# Fitting an antibody Fv to a sea urchin lipocalin-type protein

How does a binder grip a surface that offers opposite charges and little hydrophobic bulk? That was the problem posed by this site on a lipocalin/cytosolic fatty-acid binding domain-containing protein from Euechinoidea. An aspartate-rich loop lay near a lysine-bearing turn and helix, and charged groups are costly to take out of water unless they find partners.

Target sequence: MVSVDLSGSWKLVSSENLDKFLKACGVGLVHRTMACKVNPTVDIKQDGGGTFEIATRTPLNKQEMRFKVDEVFKGNIPWEKSDREMKASWEDEKLVIRMMDDVDGSEPVFARYIDGEQLVLAQSKKGVESKRYFQRITQTKERNQ

Starting antibody Fv: VH: QVQLLESGAELARPGASVKLSCKASGYTFTDQFAQWVRQRPGQGLEWIGAIREDNGATRYSQKFKGKATLTADTSSSTASMQLSSLASEDSAVYYCARKKPPLEYWGQGTSVTVSS VL: DIQMTQSPSSLSASLGGKVTITCKANQDIDDDLAWYQHKPGKGPRLLIYYASKLLSGISSRFSGSGSGRDYSFSISNLEPEDAATYYCLQHKTPPRTFGGGTKLEIK

Backbone model:
């Protein structure tokens, strides 16, 4: 079994097709416009037992997901008011989160993986796909202060 | 290359059952859904239903409830459809399809012929 | 269930010409519409999804448009290999439903 390390602090640097993806998810124009202008920071904690904590921060809110791979959990999709039952699994070195009530592939799917130096969030619904690219944040203590 | 390999043609008597299979091969998929469609001679396409491989959840068109039973085996990447109580109206070509809506990958179809 | 009315049921056209096929839903489907080409002995081939998005690798001679309940599909610069039956498919709400199909013949 191959495990990929997604842990770290990550800052959004670019997105592809986010507006069209959010439209396919039923998100209104105002909220789509706001979402496309913010650059979230994502903190991922990952242990060797498959337990994840993913915290996404924007100027407006903070959302957290905590789960163990292959176990059903309650998570929140940012533009939805109610929690959904979800499950995360490893699929070809990608951490993939799927909706438990999805029977025919119509529900959103979220995949996180490393591509070179970047964390990629690939998300799709009904054939409309978006990718968001994140760069690792390096915090350096000032040595000469 | 993704390929969907469907099982071979079936010839059956009225009242019998047949089980059709669809095996996915190629690059590993990120989705886990298989869907089935049929085409009767001289007719258009009809959606039968869908199955989610990891938990066996199914959804059927009302017309096919009781006629079709979908199953899946994730270890072999194979989806199956059993057609029961066959009648001449069930003679058709049956397709499997994958990769979430809009259904990008399709098998070449399995012919089922029901003759008296 | 959502009903799709596809027209015409058949048509003939000349090489190099243009054809347009329509699908009408009995309720709004919010662009959740795909177009397929189907030839005997083969599985359907996806051409257009989300009403107007061309699948990668498909010729730009194929196009789709429309919204709400009314959708159109066009083929320009017709080639001999375009002879096929074309179907729309709505995937807004299960059960997924196809239009009745349009058989295209090339003279």
């Amino acid at each position: 079994m191959v495990s990929v390390d997604l842990s770290g602090s990550w800052k959004l640097v670019s997105s592809e097709n986010l507006d069209k993806f959010l439209k396919a998810c039923g998100v209104g124009l105002v909220h789509r416009t706001m979402a496309c202008k913010v650059n979230p920071t994502v903190d991922i904690k990952q242990d060797g037992g498959g337990t994840f904590e993913i915290a996404t921060r924007t100027p407006l809110n903070k959302q957290e997901m905590r789960f163990k791979v292959d176990e059903v959990f309650k998570g929140n999709i940012p533009w939805e008011k109610s929690d959904r039952e979800m499950k995360a699994s490893w699929e070809d070195e990608k951490l993939v989160i799927r909706m438990m009530d999805d029977v025919d592939g119509s529900e959103p799917v979220f995949a996180r993986y490393i591509d070179g130096e970047q964390l990629v969030l690939a998300q799709s619904k009904k054939g409309v796909e978006s990718k968001r690219y994140f760069q690792r944040i390096t915090q350096t203590k000032e040595r000469n202060q | 290359q993704v390929q969907l390999l469907e099982s071979g043609a079936e010839l059956a008597r009225p009242g019998a059952s047949v089980k059709l299979s669809c095996k996915a091969s190629g690059y590993t998929f990120t989705d886990q859904f298989a869907q089935w469609v049929r085409q009767r001679p001289g007719q258009g396409l009809e959606w039968i239903g869908a199955i989610r491989e990891d938990n066996g959840a199914t959804r059927y068109s009302q017309k096919f409830k009781g006629k079709a039973t979908l199953t899946a085996d994730t270890s072999s990447s194979t989806a199956s459809m059993q057609l029961s109580s066959l009648a001449s109206e069930d003679s058709a070509v049956y397709y499997c399809a994958r990769k979430k809506p809009p259904l990008e990958y399709w098998g070449q179809g399995t012919s089922v012929t029901v003759s008296s | 269930d959502i009903q799709m009315t596809q027209s015409p049921s058949s048509l003939s056209a000349s090489l190099g010409g243009k054809v347009t096929i329509t699908c009408k839903a009995n309720q709004d489907i919010d662009d959740d519409l795909a177009w397929y080409q189907h030839k005997p002995g083969k599985g359907p081939r996806l051409l257009i999804y989300y009403a107007s998005k061309l699948l990668s690798g498909i010729s730009s001679r194929f196009s789709g448009s429309g919204s709400g309940r009314d959708y159109s599909f066009s083929i320009s610069n017709l080639e001999p290999e375009d002879a096929a039956t074309y179907y729309c498919l709505q995937h807004k709400t299960p059960p997924r439903t196809f239009g009745g199909g349009t058989k295209l013949e090339i003279k």

All structures and changes in binding described here came from computation, and none was checked by experiment. Binder residues carry H: or L: for the heavy or light chain, and target residues have no prefix. Numbering runs sequentially along each chain and follows no antibody scheme.

In the starting model, the heavy chain and L:Arg96 surrounded the loop from Asp102 to Ser106, while other light-chain residues faced Lys126 to Val128 and the helix. Each step made swaps in the parent, the best design up to that point.

## Step 1: H:T58I/H:P101Q

H:T58I/H:P101Q likely disfavored complex formation. In the parent, H:Thr58 in CDR-H2 only grazed Val103, whereas H:Pro101 in CDR-H3 lay against Gly105 and Ser106 and shared a backbone hydrogen bond with Gly127. The variant could not be placed on the target with confidence. Losing proline's rigid ring may have loosened CDR-H3, but the swaps were not tested separately. The starting design remained the parent.

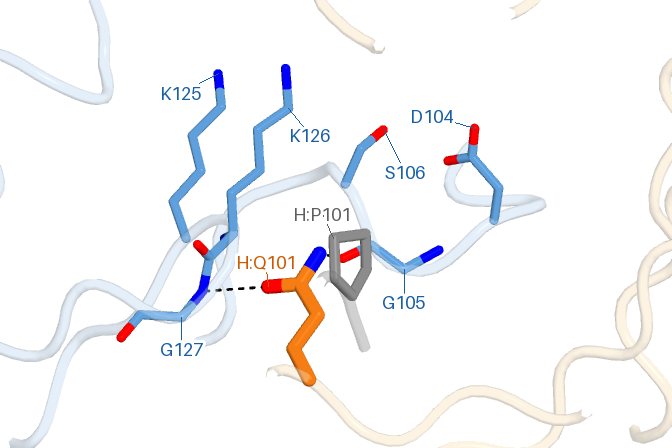
H:P101Q near Gly105, Ser106 and Gly127, with the old side chain gray, the new one orange and target residues blue. Here and below, any dashes link polar atoms that lie close in one sampled model; a bond that most other predictions lack is treated as absent in the text.

## Step 2: L:S52D/L:H91D

Computationally, the binder carrying L:S52D/L:H91D bound more favorably than the parent. Position 52 in CDR-L2 made no lasting contact as either residue. In CDR-L3, L:His91 had scarcely reached Lys126, but L:Asp91 rested against it and formed a hydrogen bond involving backbone. Elsewhere, H:Thr30 lost its hydrogen bond to Arg98, and L:Asp32 stopped packing against Lys126.

Extra negative charge plausibly suited this lysine-rich side of the site, although neither swap can be credited alone. Both were carried forward.

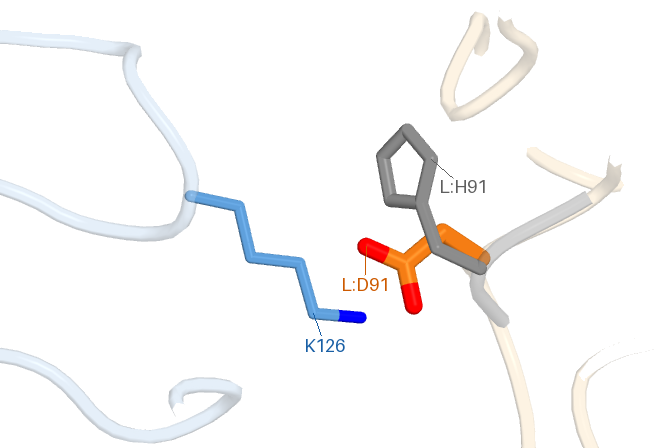
L:H91D beside Lys126.

## Step 3: H:N55Y/L:D91G

One would expect the H:N55Y/L:D91G variant to bind about as tightly as the parent. In CDR-H2, H:Asn55 had brushed Met100, while tyrosine leaned on it and hydrogen-bonded to its backbone. L:Gly91 kept the backbone hydrogen bond to Lys126, which needed no side chain, but gave up the packing.

L:Asp32 regained its packing on Lys126, while H:Ala57 lost contact with Val103 and L:Arg96 loosened its hold on Asp104. Gains and losses may have cancelled, and the parent stayed.

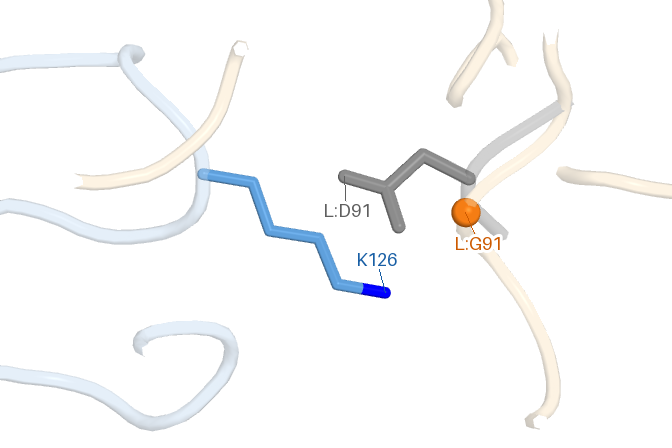
L:D91G beside Lys126.

## Step 4: L:Y50W

L:Y50W likely favored complex formation. In CDR-L2, L:Tyr50 had packed only against Val128. Tryptophan spanned Ala24, Lys126 and Val128 and hydrogen-bonded to the Lys126 backbone. L:Asp91 also traded packing on Lys126 for a salt bridge, and L:Arg96 gained a hydrogen bond to Ser106.

As a lone swap, this one could take the credit. The broad indole probably suited a patch of small hydrophobic side chains and lysine methylenes, while its NH offered a donor for exposed backbone. It joined the parent.

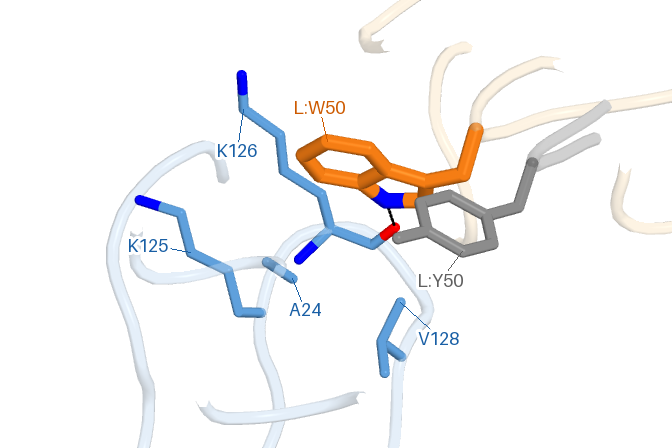
L:Y50W among Ala24, Lys126 and Val128.

## Step 5: H:F33H/H:P101G

In the calculations, the binder carrying H:F33H/H:P101G bound less favorably than the parent. H:Phe33 in CDR-H1 had covered Asp102 through Gly105. Histidine kept that coverage and added a hydrogen bond to the Asp102 backbone. Position 101 only skimmed Lys126 and Gly127, as proline or glycine. H:Lys99 gained a hydrogen bond to the Gly105 backbone, but the salt bridge from L:Asp91 to Lys126 disappeared.

The lost bridge, a more polar ring or a floppier CDR-H3 could each have outweighed the new hydrogen bonds. Neither swap was kept.

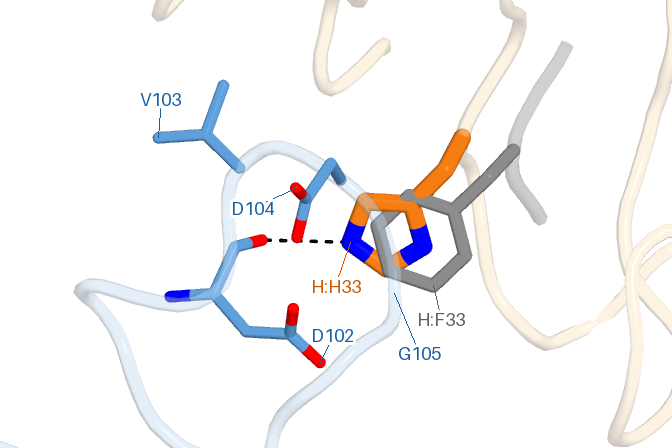
H:F33H against the loop from Asp102 to Gly105.

## Step 6: H:F33V/L:Y49W

The H:F33V/L:Y49W variant was expected to bind much more weakly than the parent. Valine at H:33 reached only Val103 and Asp104, abandoning Asp102 and Gly105. At framework position L:49, tryptophan added Val128 to tyrosine's contact with Gly127. L:Arg96 lost its hydrogen bond to Ser106.

A short, branched side chain probably could not cover the loop as a flat ring had, though the bulkier tryptophan may have shared the blame. The parent was retained.

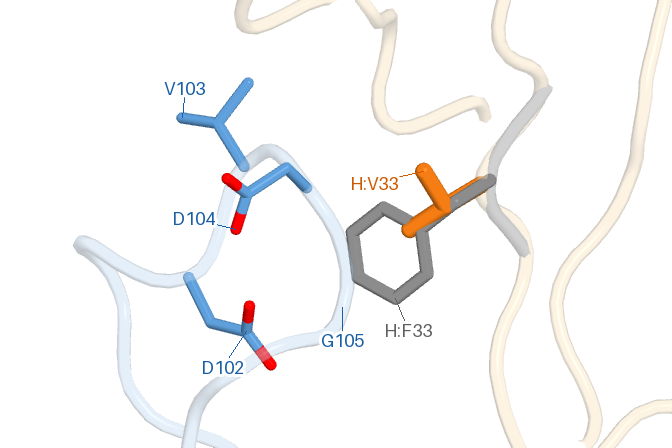
H:F33V against the loop from Asp102 to Gly105.

## Step 7: H:F29S/H:K99R

H:F29S/H:K99R likely left complex formation about unchanged. In CDR-H1, H:Phe29 had packed against Glu91 and Val96, whereas serine hydrogen-bonded to Glu91 and Arg98. In CDR-H3, H:Lys99 had no stable contact, and arginine just reached Asp104. This charged edge of the site seemed to accept polar contacts in place of packing, but with no predicted gain, the swaps were dropped.

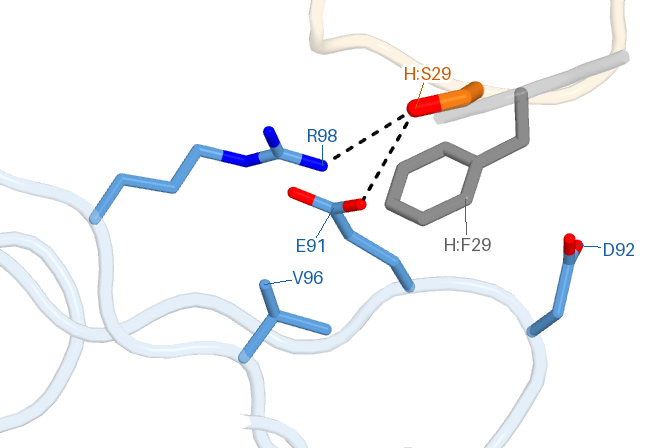
H:F29S near Glu91, Val96 and Arg98.

## Step 8: H:F33V/H:K100N

By computation, the binder carrying H:F33V/H:K100N bound far less favorably than the parent. H:Phe33 had covered the acidic loop, while H:Lys100 in CDR-H3 had made only glancing contact with Glu129. No reliable model of the complex emerged, so new contacts could not be read. Valine at H:33 had now appeared in two large predicted losses, which cast suspicion on it without isolating it. The parent stood.

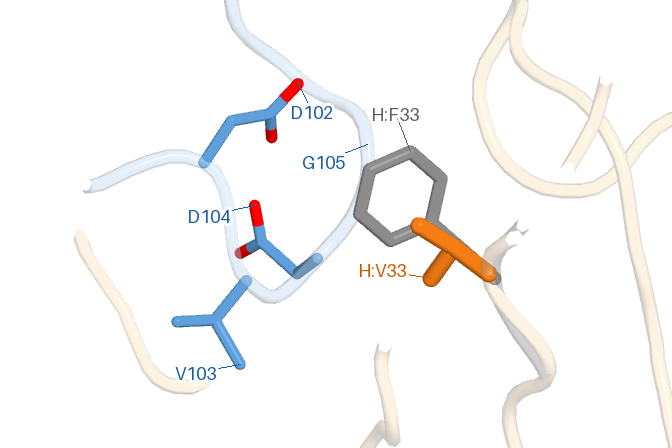
H:F33V with Asp102, Val103, Asp104 and Gly105.

## Step 9: H:I51F/L:Y49F

One would expect H:I51F/L:Y49F to bind more weakly than the parent. Position 51 in CDR-H2 grazed Val103 before and after, and L:49 kept its packing on Gly127 without the hydroxyl. The contacts did not explain the result, and the variant was set aside.

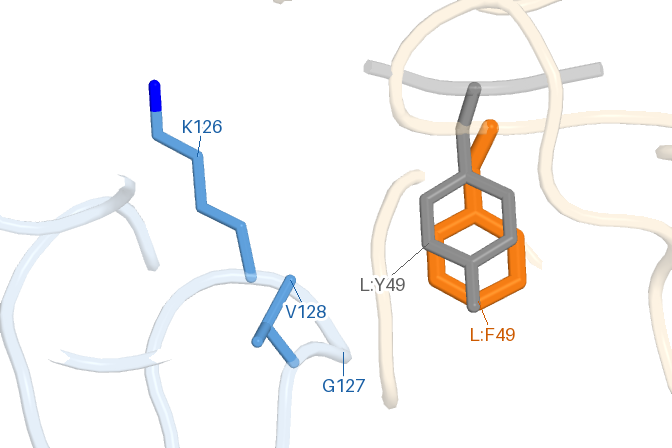
L:Y49F near Lys126, Gly127 and Val128.

## Step 10: H:R52Y

H:R52Y likely disfavored complex formation strongly. H:Arg52 in CDR-H2 had hydrogen-bonded to the backbone of Met99 and Asp102, and with tyrosine the binder found no convincing position on the target.

Arginine's flexible chain ends in several donors that can engage neighboring carbonyls, and its charge complements an acidic loop. A stiff, neutral phenol presumably could do neither job as well. This swap was made alone, so the loss belonged to it, and arginine stayed.

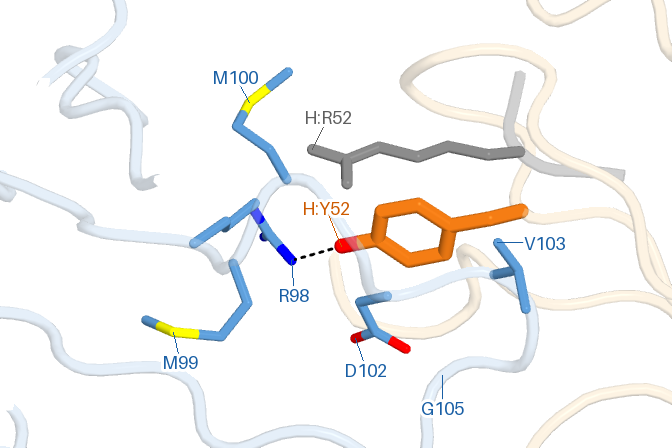
H:R52Y near Met99, Met100 and Asp102.

## Step 11: H:F33M/H:P101Y

Computationally, the binder carrying H:F33M/H:P101Y bound much less favorably than the parent. Methionine touched the same loop residues as H:Phe33, and H:Tyr101 packed against Lys126, which proline had only skimmed. However, L:Tyr49 left Gly127, L:Arg96 lost its hydrogen bond to Ser106, and L:Lys53 moved away from the like-charged Lys20.

Those shifts suggested that the light chain had been displaced, perhaps by a reshaped CDR-H3. Methionine may also have been a poor substitute for a rigid ring. Both swaps were discarded.

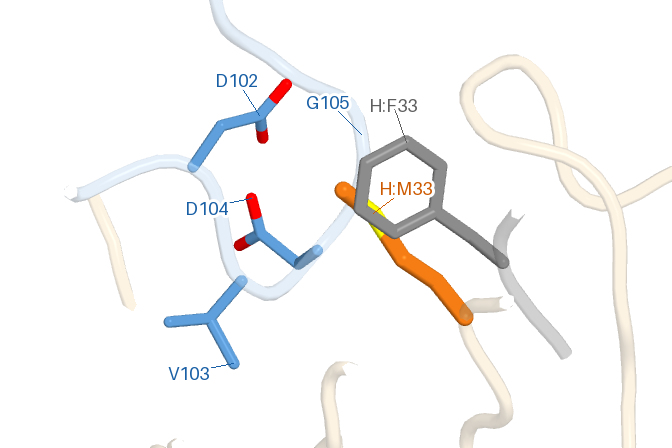
H:F33M along the loop from Asp102 to Gly105.

## Step 12: H:P102R/L:D32G

The H:P102R/L:D32G variant was predicted to bind far more weakly than the parent. H:Pro102 in CDR-H3 had lightly touched Lys126, and L:Asp32 in CDR-L1 had formed a salt bridge with it. The variant's placement was too uncertain to assign contacts. Removing an acid while adding a base near the same lysine plausibly turned attraction into repulsion, and both loops may have changed shape. The parent was unchanged.

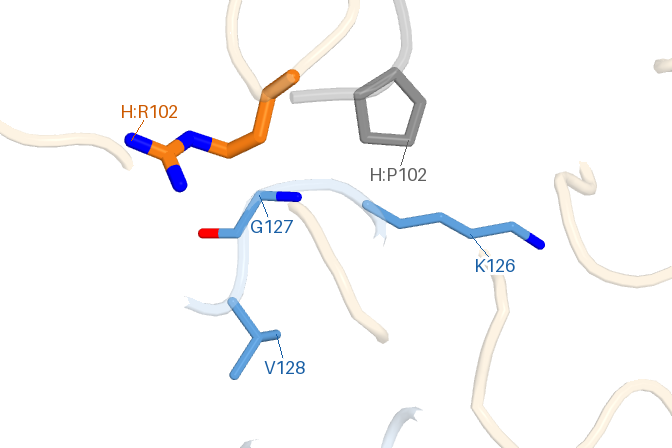
H:P102R near Lys126, Gly127 and Val128, with the variant laid onto the parent's pose.

## Step 13: H:K99Q/L:R96K

H:K99Q/L:R96K likely favored complex formation. H:Lys99 had lacked a steady partner, and glutamine just touched Asp104. In CDR-L3, L:Lys96 kept arginine's salt bridge to Asp104 but not its packing there or its hydrogen bond to Ser106. L:Asp91 also came close to the like-charged Asp104.

These contacts did not account for a gain. Removing a poorly paired charge at H:99 may have helped, but that remained conjecture. Both swaps were carried forward.

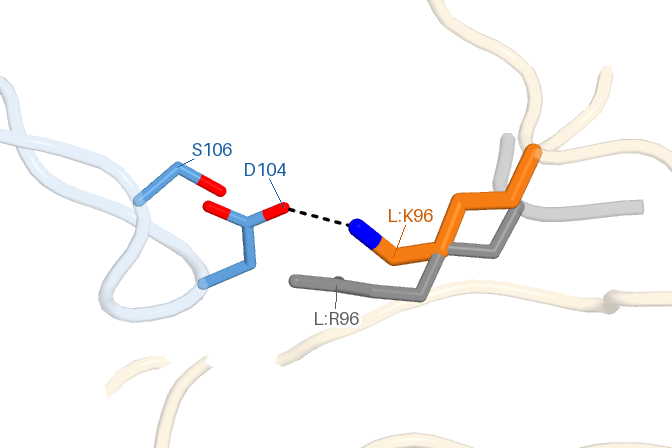
L:R96K near Asp104 and Ser106.

## Step 14: H:A57L/L:W50Y

In the model, the binder carrying H:A57L/L:W50Y bound less favorably than the parent. In CDR-H2, leucine packed against Asp101 and Val103, where H:Ala57 had only brushed the valine. Tyrosine at L:50 touched Ala24 and Val128 but lost tryptophan's packing and backbone hydrogen bond with Lys126, while L:Asp32 gained packing on that lysine.

The result agreed with step 4 in favoring tryptophan, although leucine's share was unknown. Neither swap was adopted.

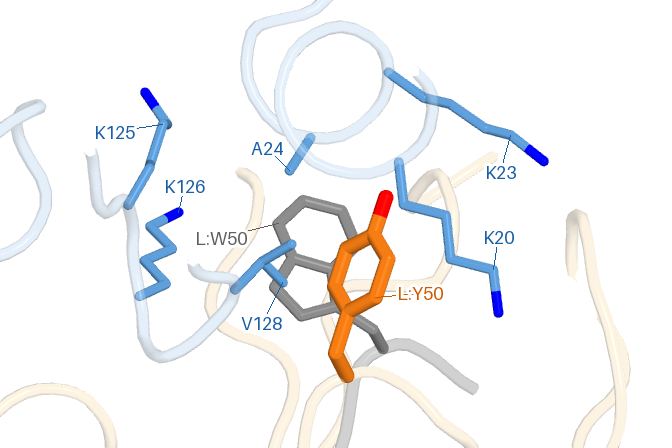
L:W50Y among Ala24, Lys126 and Val128.

## The resulting design

The best design came from step 13 and carried H:K99Q/L:Y50W/L:S52D/L:H91D/L:R96K. It was predicted to bind far better than the starting Fv, with a confidently modelled interface.

Final sequence: VH: QVQLLESGAELARPGASVKLSCKASGYTFTDQFAQWVRQRPGQGLEWIGAIREDNGATRYSQKFKGKATLTADTSSSTASMQLSSLASEDSAVYYCARQKPPLEYWGQGTSVTVSS VL: DIQMTQSPSSLSASLGGKVTITCKANQDIDDDLAWYQHKPGKGPRLLIYWADKLLSGISSRFSGSGSGRDYSFSISNLEPEDAATYYCLQDKTPPKTFGGGTKLEIK

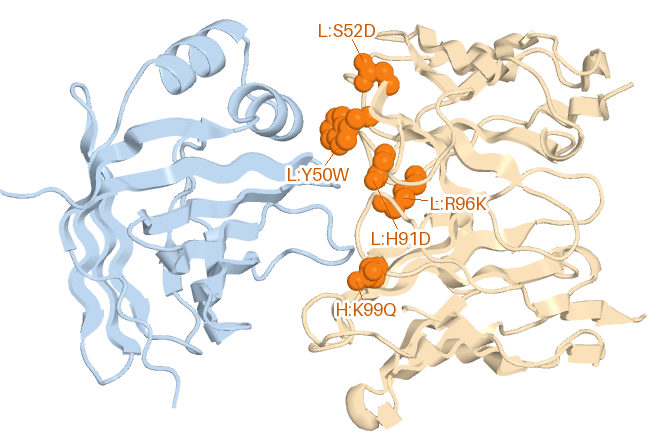
The whole final complex, with the target pale blue, the binder pale orange and side chains that differ from the start as orange spheres.

## What this target wants from a binder

On the acidic loop, the predictions favored a flat, nonpolar ring at H:33 and backbone hydrogen bonds from H:Arg52 and H:Gln35, with H:Arg59 and L:Lys96 pairing with Asp104. On the basic side, they favored tryptophan at L:50 across Ala24, Lys126 and Val128. Acids supplied the salt bridges there: L:Asp32 and L:Asp91 to Lys126, and L:Asp31 to Lys23. The case for L:Asp91 was softer, since a variant with glycine held level.

The clearest swap to avoid was tyrosine in place of H:Arg52. On evidence from paired swaps only, the predictions also argued against replacing H:Phe33, L:Tyr49 or the CDR-H3 prolines, and against making the surroundings of Lys126 more positive. Overall, they favored broad rings over exposed backbone and complementary charge on each side of the site, while extra contacts alone did not ensure a gain.